# Fitting a nanobody to YfaZ

How does one binder suit a surface that mixes greasy side chains with charges of both signs? Burying the former is favorable, but a charge stripped of water needs a partner. That is the problem posed by the strands and loops of YfaZ, from a Gammaproteobacteria bacterium. All structures and outcomes here are computed, and real binding may differ.

Target: MKTQNNLKTFKAALITSVVSLASPFALQAAELELALSNETAAAELIVDSSSIASGGADLRLGLLFTEDDDYLTSAGLLVRGAAVGERPIAFGLGAVLYYGNVDGVDANVGALALGFGLKYVIPGNTPIGLGGEFFFAPDITSFGDTDQLLDFRLRAEIDVLPSATAFIGYRGINAELSGGGDYDIDENIHLGIRFQF

Starting nanobody: QVKLQESGGGLVQPGESLTLSCAVSVRISDVIVMGWYRQAPGKQREMVASIFNDGTIYYLDSVKGRFTVSRDNTKNTVKLQMNSLKPEDTAIYYCNALPGAFPGRGGYWGQGTQVTVSS

Structure prediction before any mutation:
Amino acid sequence: MKTQNNLKTFKAALITSVVSLASPFALQAAELELALSNETAAAELIVDSSSIASGGADLRLGLLFTEDDDYLTSAGLLVRGAAVGERPIAFGLGAVLYYGNVDGVDANVGALALGFGLKYVIPGNTPIGLGGEFFFAPDITSFGDTDQLLDFRLRAEIDVLPSATAFIGYRGINAELSGGGDYDIDENIHLGIRFQF
Amino acid sequence: QVKLQESGGGLVQPGESLTLSCAVSVRISDVIVMGWYRQAPGKQREMVASIFNDGTIYYLDSVKGRFTVSRDNTKNTVKLQMNSLKPEDTAIYYCNALPGAFPGRGGYWGQGTQVTVSS
Repeated sequence: MKTQNNLKTFKAALITSVVSLASPFALQAAELELALSNETAAAELIVDSSSIASGGADLRLGLLFTEDDDYLTSAGLLVRGAAVGERPIAFGLGAVLYYGNVDGVDANVGALALGFGLKYVIPGNTPIGLGGEFFFAPDITSFGDTDQLLDFRLRAEIDVLPSATAFIGYRGINAELSGGGDYDIDENIHLGIRFQF
Repeated sequence: QVKLQESGGGLVQPGESLTLSCAVSVRISDVIVMGWYRQAPGKQREMVASIFNDGTIYYLDSVKGRFTVSRDNTKNTVKLQMNSLKPEDTAIYYCNALPGAFPGRGGYWGQGTQVTVSS
């Protein structure tokens, strides 16, 4: 049953989940991102998995809640980047598993997406990181009430403290829903901060 | 959880030299930017020198001509040669690395090495 308190319940679940993931074991090689837009609140926990997966990868766990009472969870494995050719651009590959719900039509979102990231650092006295990510799940790797999912980000970042990075960005998350057409779970500019523990 | 390791700090007299070194303590195939920052007591951390993998270098104005940064891309290490040291250079010096294409950069800052220039 959907209630008038669904957004409060999902926001409380976001806070509770973030606190649970910040356990002492999770904090040993972890970063926590928090991001807010006009319509969304998001948290991501990033854990260095190099001790588990040789070759250097990060595990990224995400939660996103919207004012439309949608939620989206994610778990991704992100291979750390390498310089691309002769240019100062880092390139990385990844896979992300999504699960969530679009409240207005009660559609379950499920997808396994593959994608990549690009990052360029503008040289200077205070380096500025510019980055983008693109993840796509075609129909064959989408499930539940989802036929396709796209998750796109652009971001600008600066370090504000030794253990804290501020960022501004845009995130577009689009799901093609079975019988319901395209739905934008997120299409907002956001501000955020990343803490390193 | 420190992924960077600084070395080479110490106590010196004005006019003397020190060489700081920083190596990434976990494997990274490439690092886009490496650099040195410092923090004196009661002050904000400031960039001293940075070096990009394409060879571009930036220095804080007050250290130009006295400090030289270099990078060994084979070993993913950065060095800071500090000449003609002054008491004003007294600070904790931190190594910084900006790795790869995604957030989640373990080992972003080192724990620091103390440089003290006695008066």

Numbering runs sequentially along each chain, not by an antibody scheme. Swaps are always in the binder, and each round is compared with the incumbent, the best design so far.

## CDR2, CDR3 and their neighbors

Q: In round 1, is F52→V with L98→D bad news for binding?

A: No, the prediction is neutral, and the incumbent stays. Position 52 in CDR2 trades target P123 for P88, while D98 in CDR3 forms a salt bridge with target K119. Gains and losses may cancel.

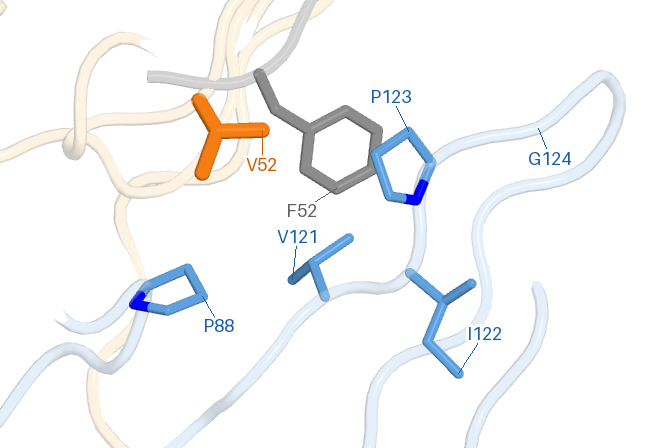
F52→V near target P88 and P123, with the old side chain gray, the new one orange and target residues blue. Each close-up shows one of several predicted models, with close polar atoms joined by dashes; only those that persist from model to model count as bonds in the text.

Q: Which way does binding move in round 2, with F102→Y, G106→T and G107→R?

A: Upward, by prediction, and all three are kept. The ring at 102 shifts toward target L118 and K119. Where two glycines made little contact, T106 hydrogen-bonds to target E31 and R107 pairs with target D159. These polar matches plausibly help, though no swap is isolated.

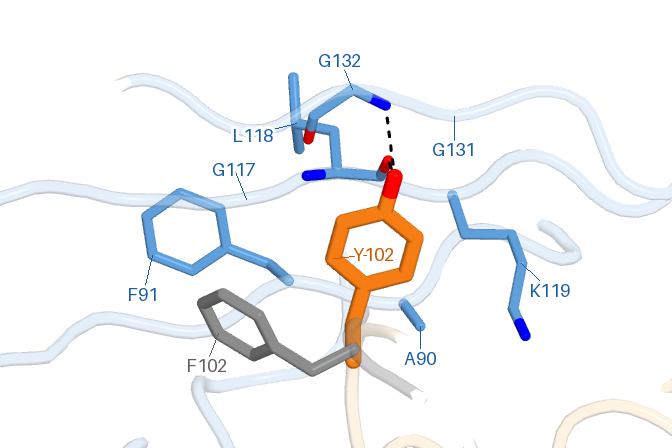
F102→Y beside target G117, L118 and K119.

Q: Is round 3, with Y58→D, A101→L, T106→G and R107→N, worth synthesizing for tighter binding?

A: No, predicted binding is far worse, with no reliable placement on the target. The variant gives up the side chains that met target P123, E31 and D159, but blame cannot be apportioned.

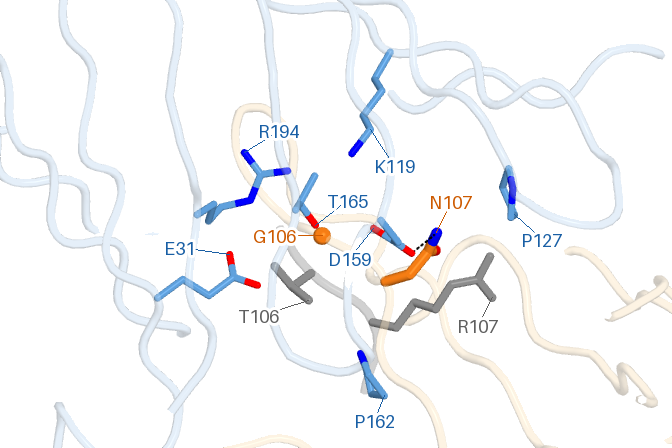
T106→G and R107→N, with target E31, D159 and R194.

Q: Does Y58→F alone, in round 4, spell trouble?

A: No, predicted binding rises, and F58 is kept. The ring still rests on target P123 and G124, while contact with N125 fades here. This loop may favor a ring with no hydroxyl to desolvate.

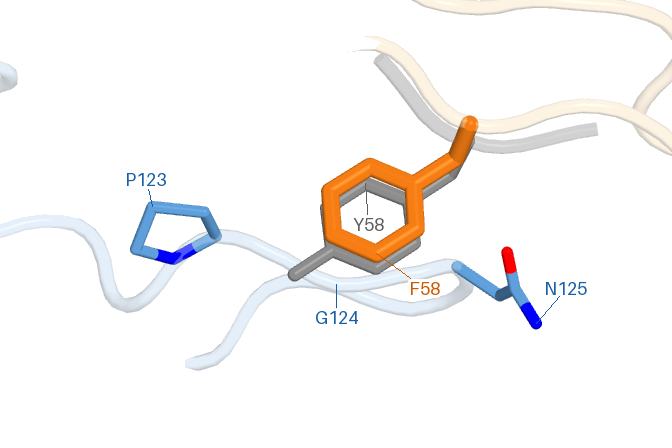
Y58→F beside target P123, G124 and N125.

## Along CDR3, with CDR1

Q: In which direction do T106→N and Y108→F send binding in round 5?

A: Upward in the model, and both carry forward. N106 keeps the backbone bond to target E31 and adds hydrogen bonds to S163, T165 and R194. Either ring at 108 only grazes target Q196, so the amide is the likelier contributor.

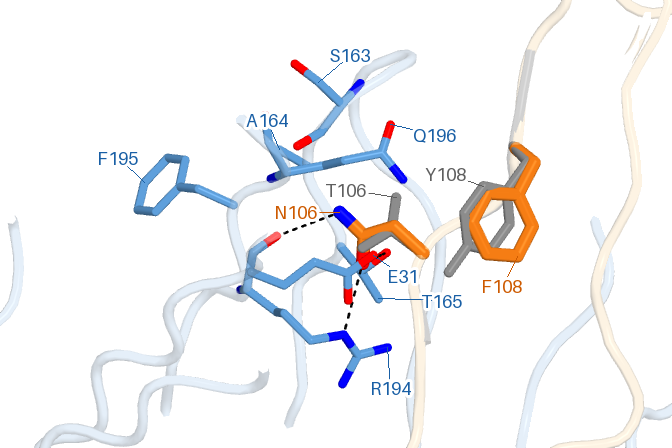
T106→N and Y108→F near target E31, T165 and Q196.

Q: Does round 6, G100→A, merit making?

A: Likely yes: predicted binding improves, and A100 stays. Glycine only skimmed target G81 and A90, whereas alanine nestles against A82 and A83. Its methyl may also steady CDR3.

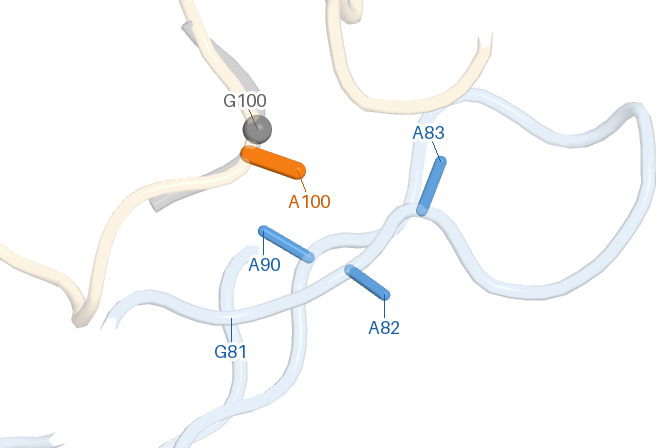
G100→A beside target A82 and A83.

Q: Are I28→L, A101→S, N106→T and F108→Y bad news in round 7?

A: No, predicted binding rises, making this the incumbent. S101 settles against target R80, and T106 exchanges the amide's bonds for side-chain bonds to target E31 and Q196. Neither L28 in CDR1 nor Y108 holds a lasting contact. Reversing round 5 within a better set shows why grouped swaps are hard to credit.

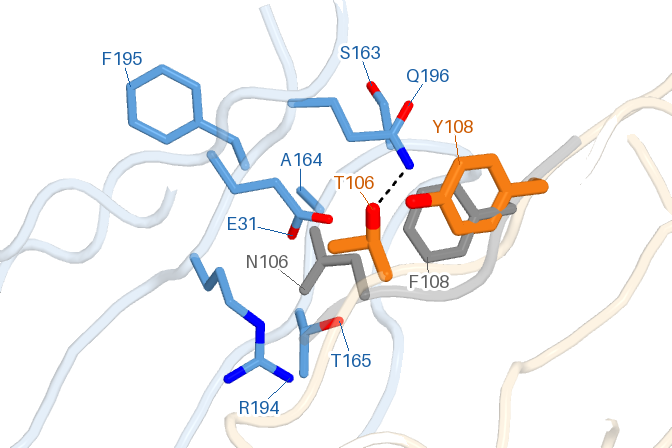
N106→T and F108→Y near target E31, R194 and Q196.

## The target's loops and adjoining strands

Q: Which way does T56→S move binding in round 8?

A: Neither way, by prediction, so T56 remains. Losing the methyl loosens contact with target P123, which seems to matter little from this position.

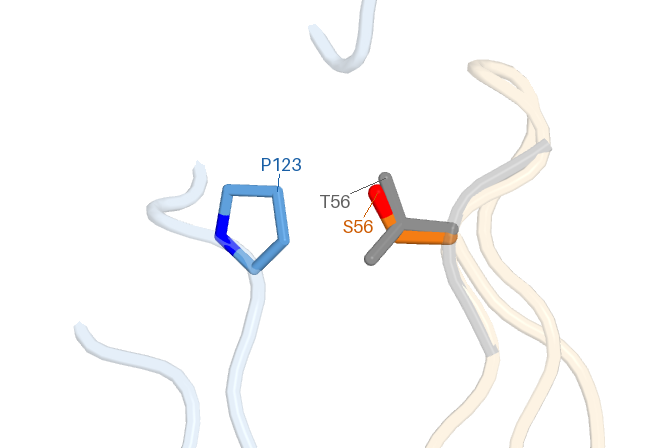
T56→S beside target P123.

Q: Is round 9, with I32→L, N53→S and Y102→F, worth synthesizing?

A: No, it is expected to bind worse. L32 reaches further, to target I89 and A90, and S53 bonds to the backbone of target E86 and R87. But F102 shifts and loses the hydrogen bond to target E133, a plausible though unisolated cost.

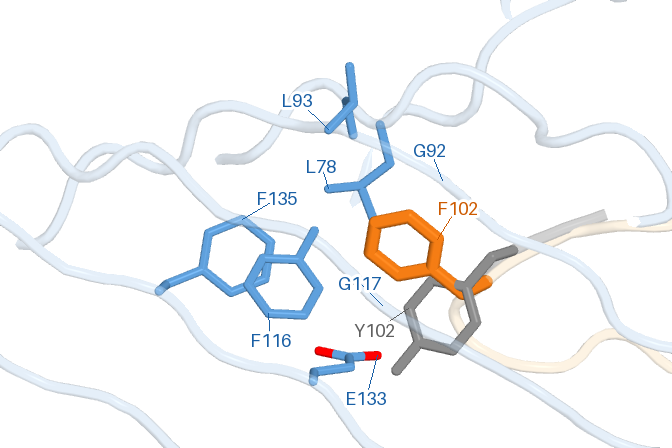
Y102→F among target L78, F116, E133 and F135.

Q: Should F52→S, L98→N and P103→V worry us in round 10?

A: Yes, predicted binding suffers badly, and the binder shifts position. S52 lets go of target P123 and P127, N98 hardly reaches V121, and V103 loses I46. Stripping several nonpolar contacts at once probably unseats the loops.

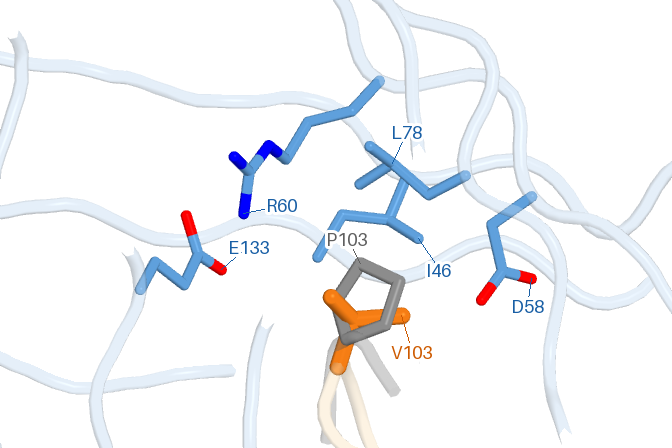
P103→V near target I46, D58 and L78.

Q: Where does binding go in round 11, with S50→P and F52→Y?

A: Sharply downward in the model. Y52 gains a hydrogen bond to the backbone of target G124 but loses P127. Position 50 still only brushes G124, though proline could strain the binder's backbone. Either swap may be responsible.

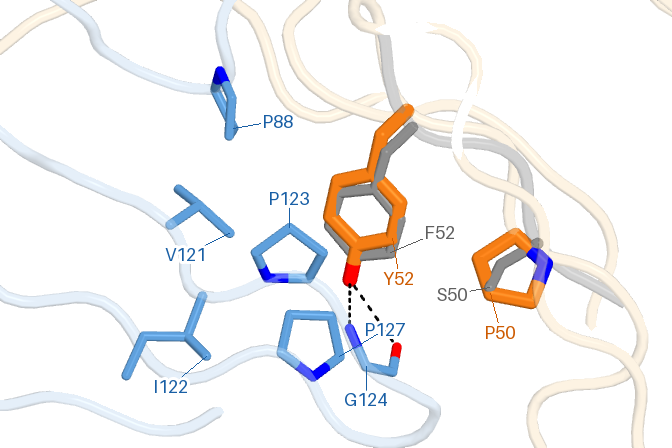
F52→Y and S50→P near target P123, G124 and P127.

Q: Does round 12, with S50→T, F52→P, F58→Y and T106→D, deserve synthesis?

A: No, predicted binding is far worse, and no trustworthy complex emerges. Proline removes the ring that met target P123 and P127, and D106 would put acid beside target E31. Both are only suspects.

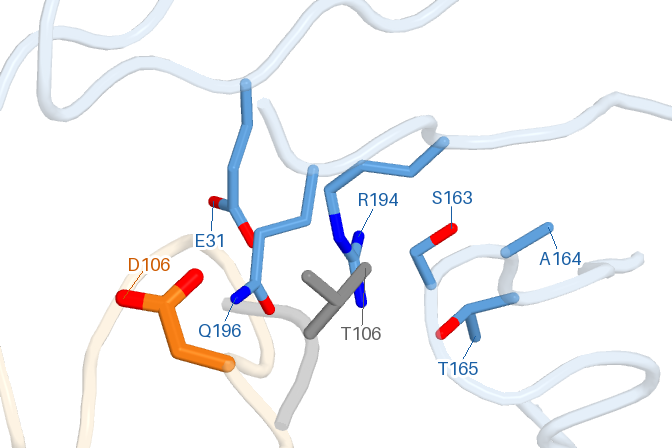
T106→D, with target E31, R194 and Q196.

## Across the strands and back to CDR2

Q: Is S101→D bad news in round 13?

A: Yes, predicted binding suffers. D101 adds a salt bridge to target R80, which serine merely touched, but binder T106 loses close contact with target E31 and R194. The charge pair may not repay the cost of shedding water and disturbing CDR3.

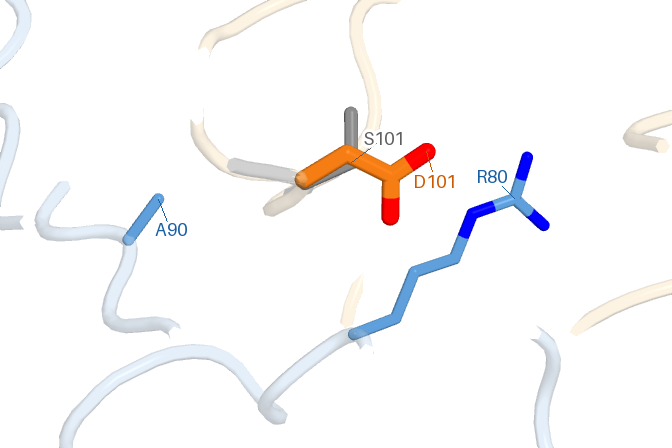
S101→D beside target R80 and A90.

Q: What direction does binding take with F52→L in round 14?

A: Steeply downward, by prediction. Leucine keeps target P123 but loses P127, and some CDR3 contacts slip too. A flat ring seems to suit these prolines better than a branched chain. Valine was tolerated in round 1, but alongside another swap and before F52 reached P127.

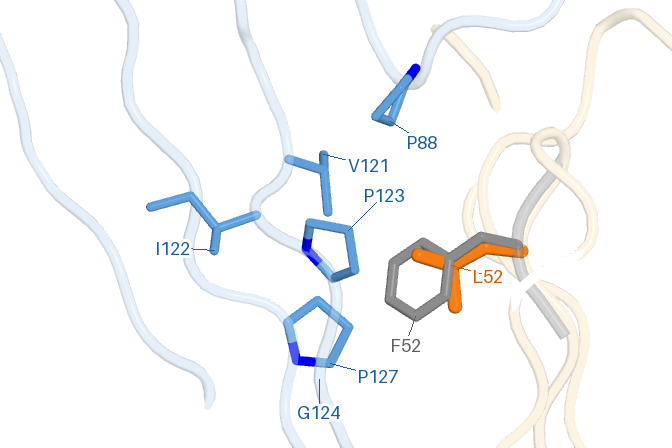
F52→L near target P123 and P127.

Q: Is round 15, with L98→D, R105→G and T106→V, one to make?

A: No, it is expected to bind far worse, in a shifted position. G105 forfeits salt bridges to target E31 and D58, and V106 has no hydroxyl to bond with E31 or Q196. D98 leaves target V121 without regaining its round 1 salt bridge. The lost polar anchors probably contribute.

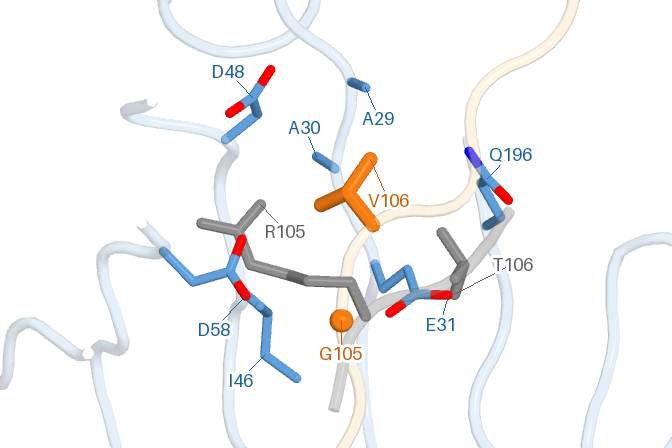
T106→V and R105→G near target E31, I46 and D58, with the old binder laid onto the new pose.

Q: Do S101→N and T106→P hurt in round 16?

A: Yes, predicted binding falls steeply. N101 still touches target R80, but P106 lies against target E31 and Q196 without the former hydrogen bonds. Proline has neither a backbone NH nor a hydroxyl, making it the likelier cause.

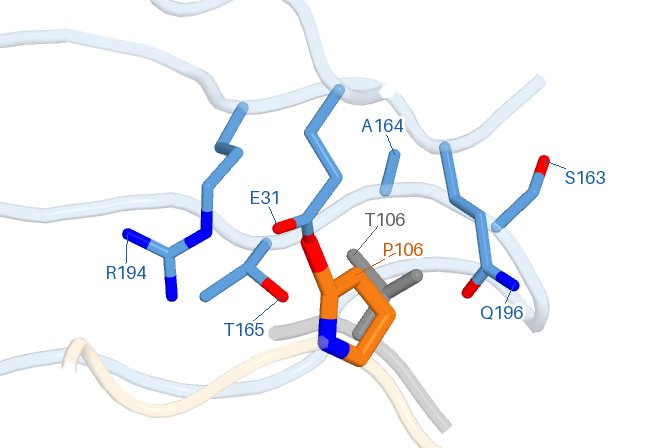
T106→P beside target E31 and Q196.

## The whole interface

The best design is that of round 7, with a confidently modelled interface and far better predicted binding than the start. It carries I28→L, Y58→F, G100→A, A101→S, F102→Y, G106→T and G107→R.

Final nanobody: QVKLQESGGGLVQPGESLTLSCAVSVRLSDVIVMGWYRQAPGKQREMVASIFNDGTIFYLDSVKGRFTVSRDNTKNTVKLQMNSLKPEDTAIYYCNALPASYPGRTRYWGQGTQVTVSS

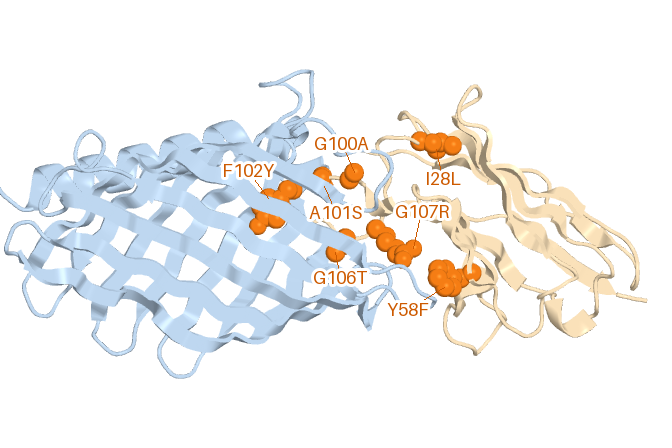
The final complex, with the target pale blue, the binder pale orange and side chains that differ from the start as orange spheres.

So what does YfaZ want? At its P123–P127 loop, the predictions favor phenylalanine at binder positions 52 and 58, with L98 against nearby target V121. In CDR3, they favor alanine at 100 and a small, neutral residue at 101. The best design then sets Y102 across the target's strands, bonded to E133, and P103 against target I46 and L78.

Beside the target's acids, the predictions favor hydrogen-bond donors: threonine or asparagine at 106 for E31, flanked by R105 for E31 and D58 and by R107 for D159. Much of this evidence comes from grouped swaps.

They disfavor leucine at 52, aspartate at 101 and combinations that strip the donors from 105–107. A new salt bridge is no guarantee of better predicted binding when the contacts around it slip.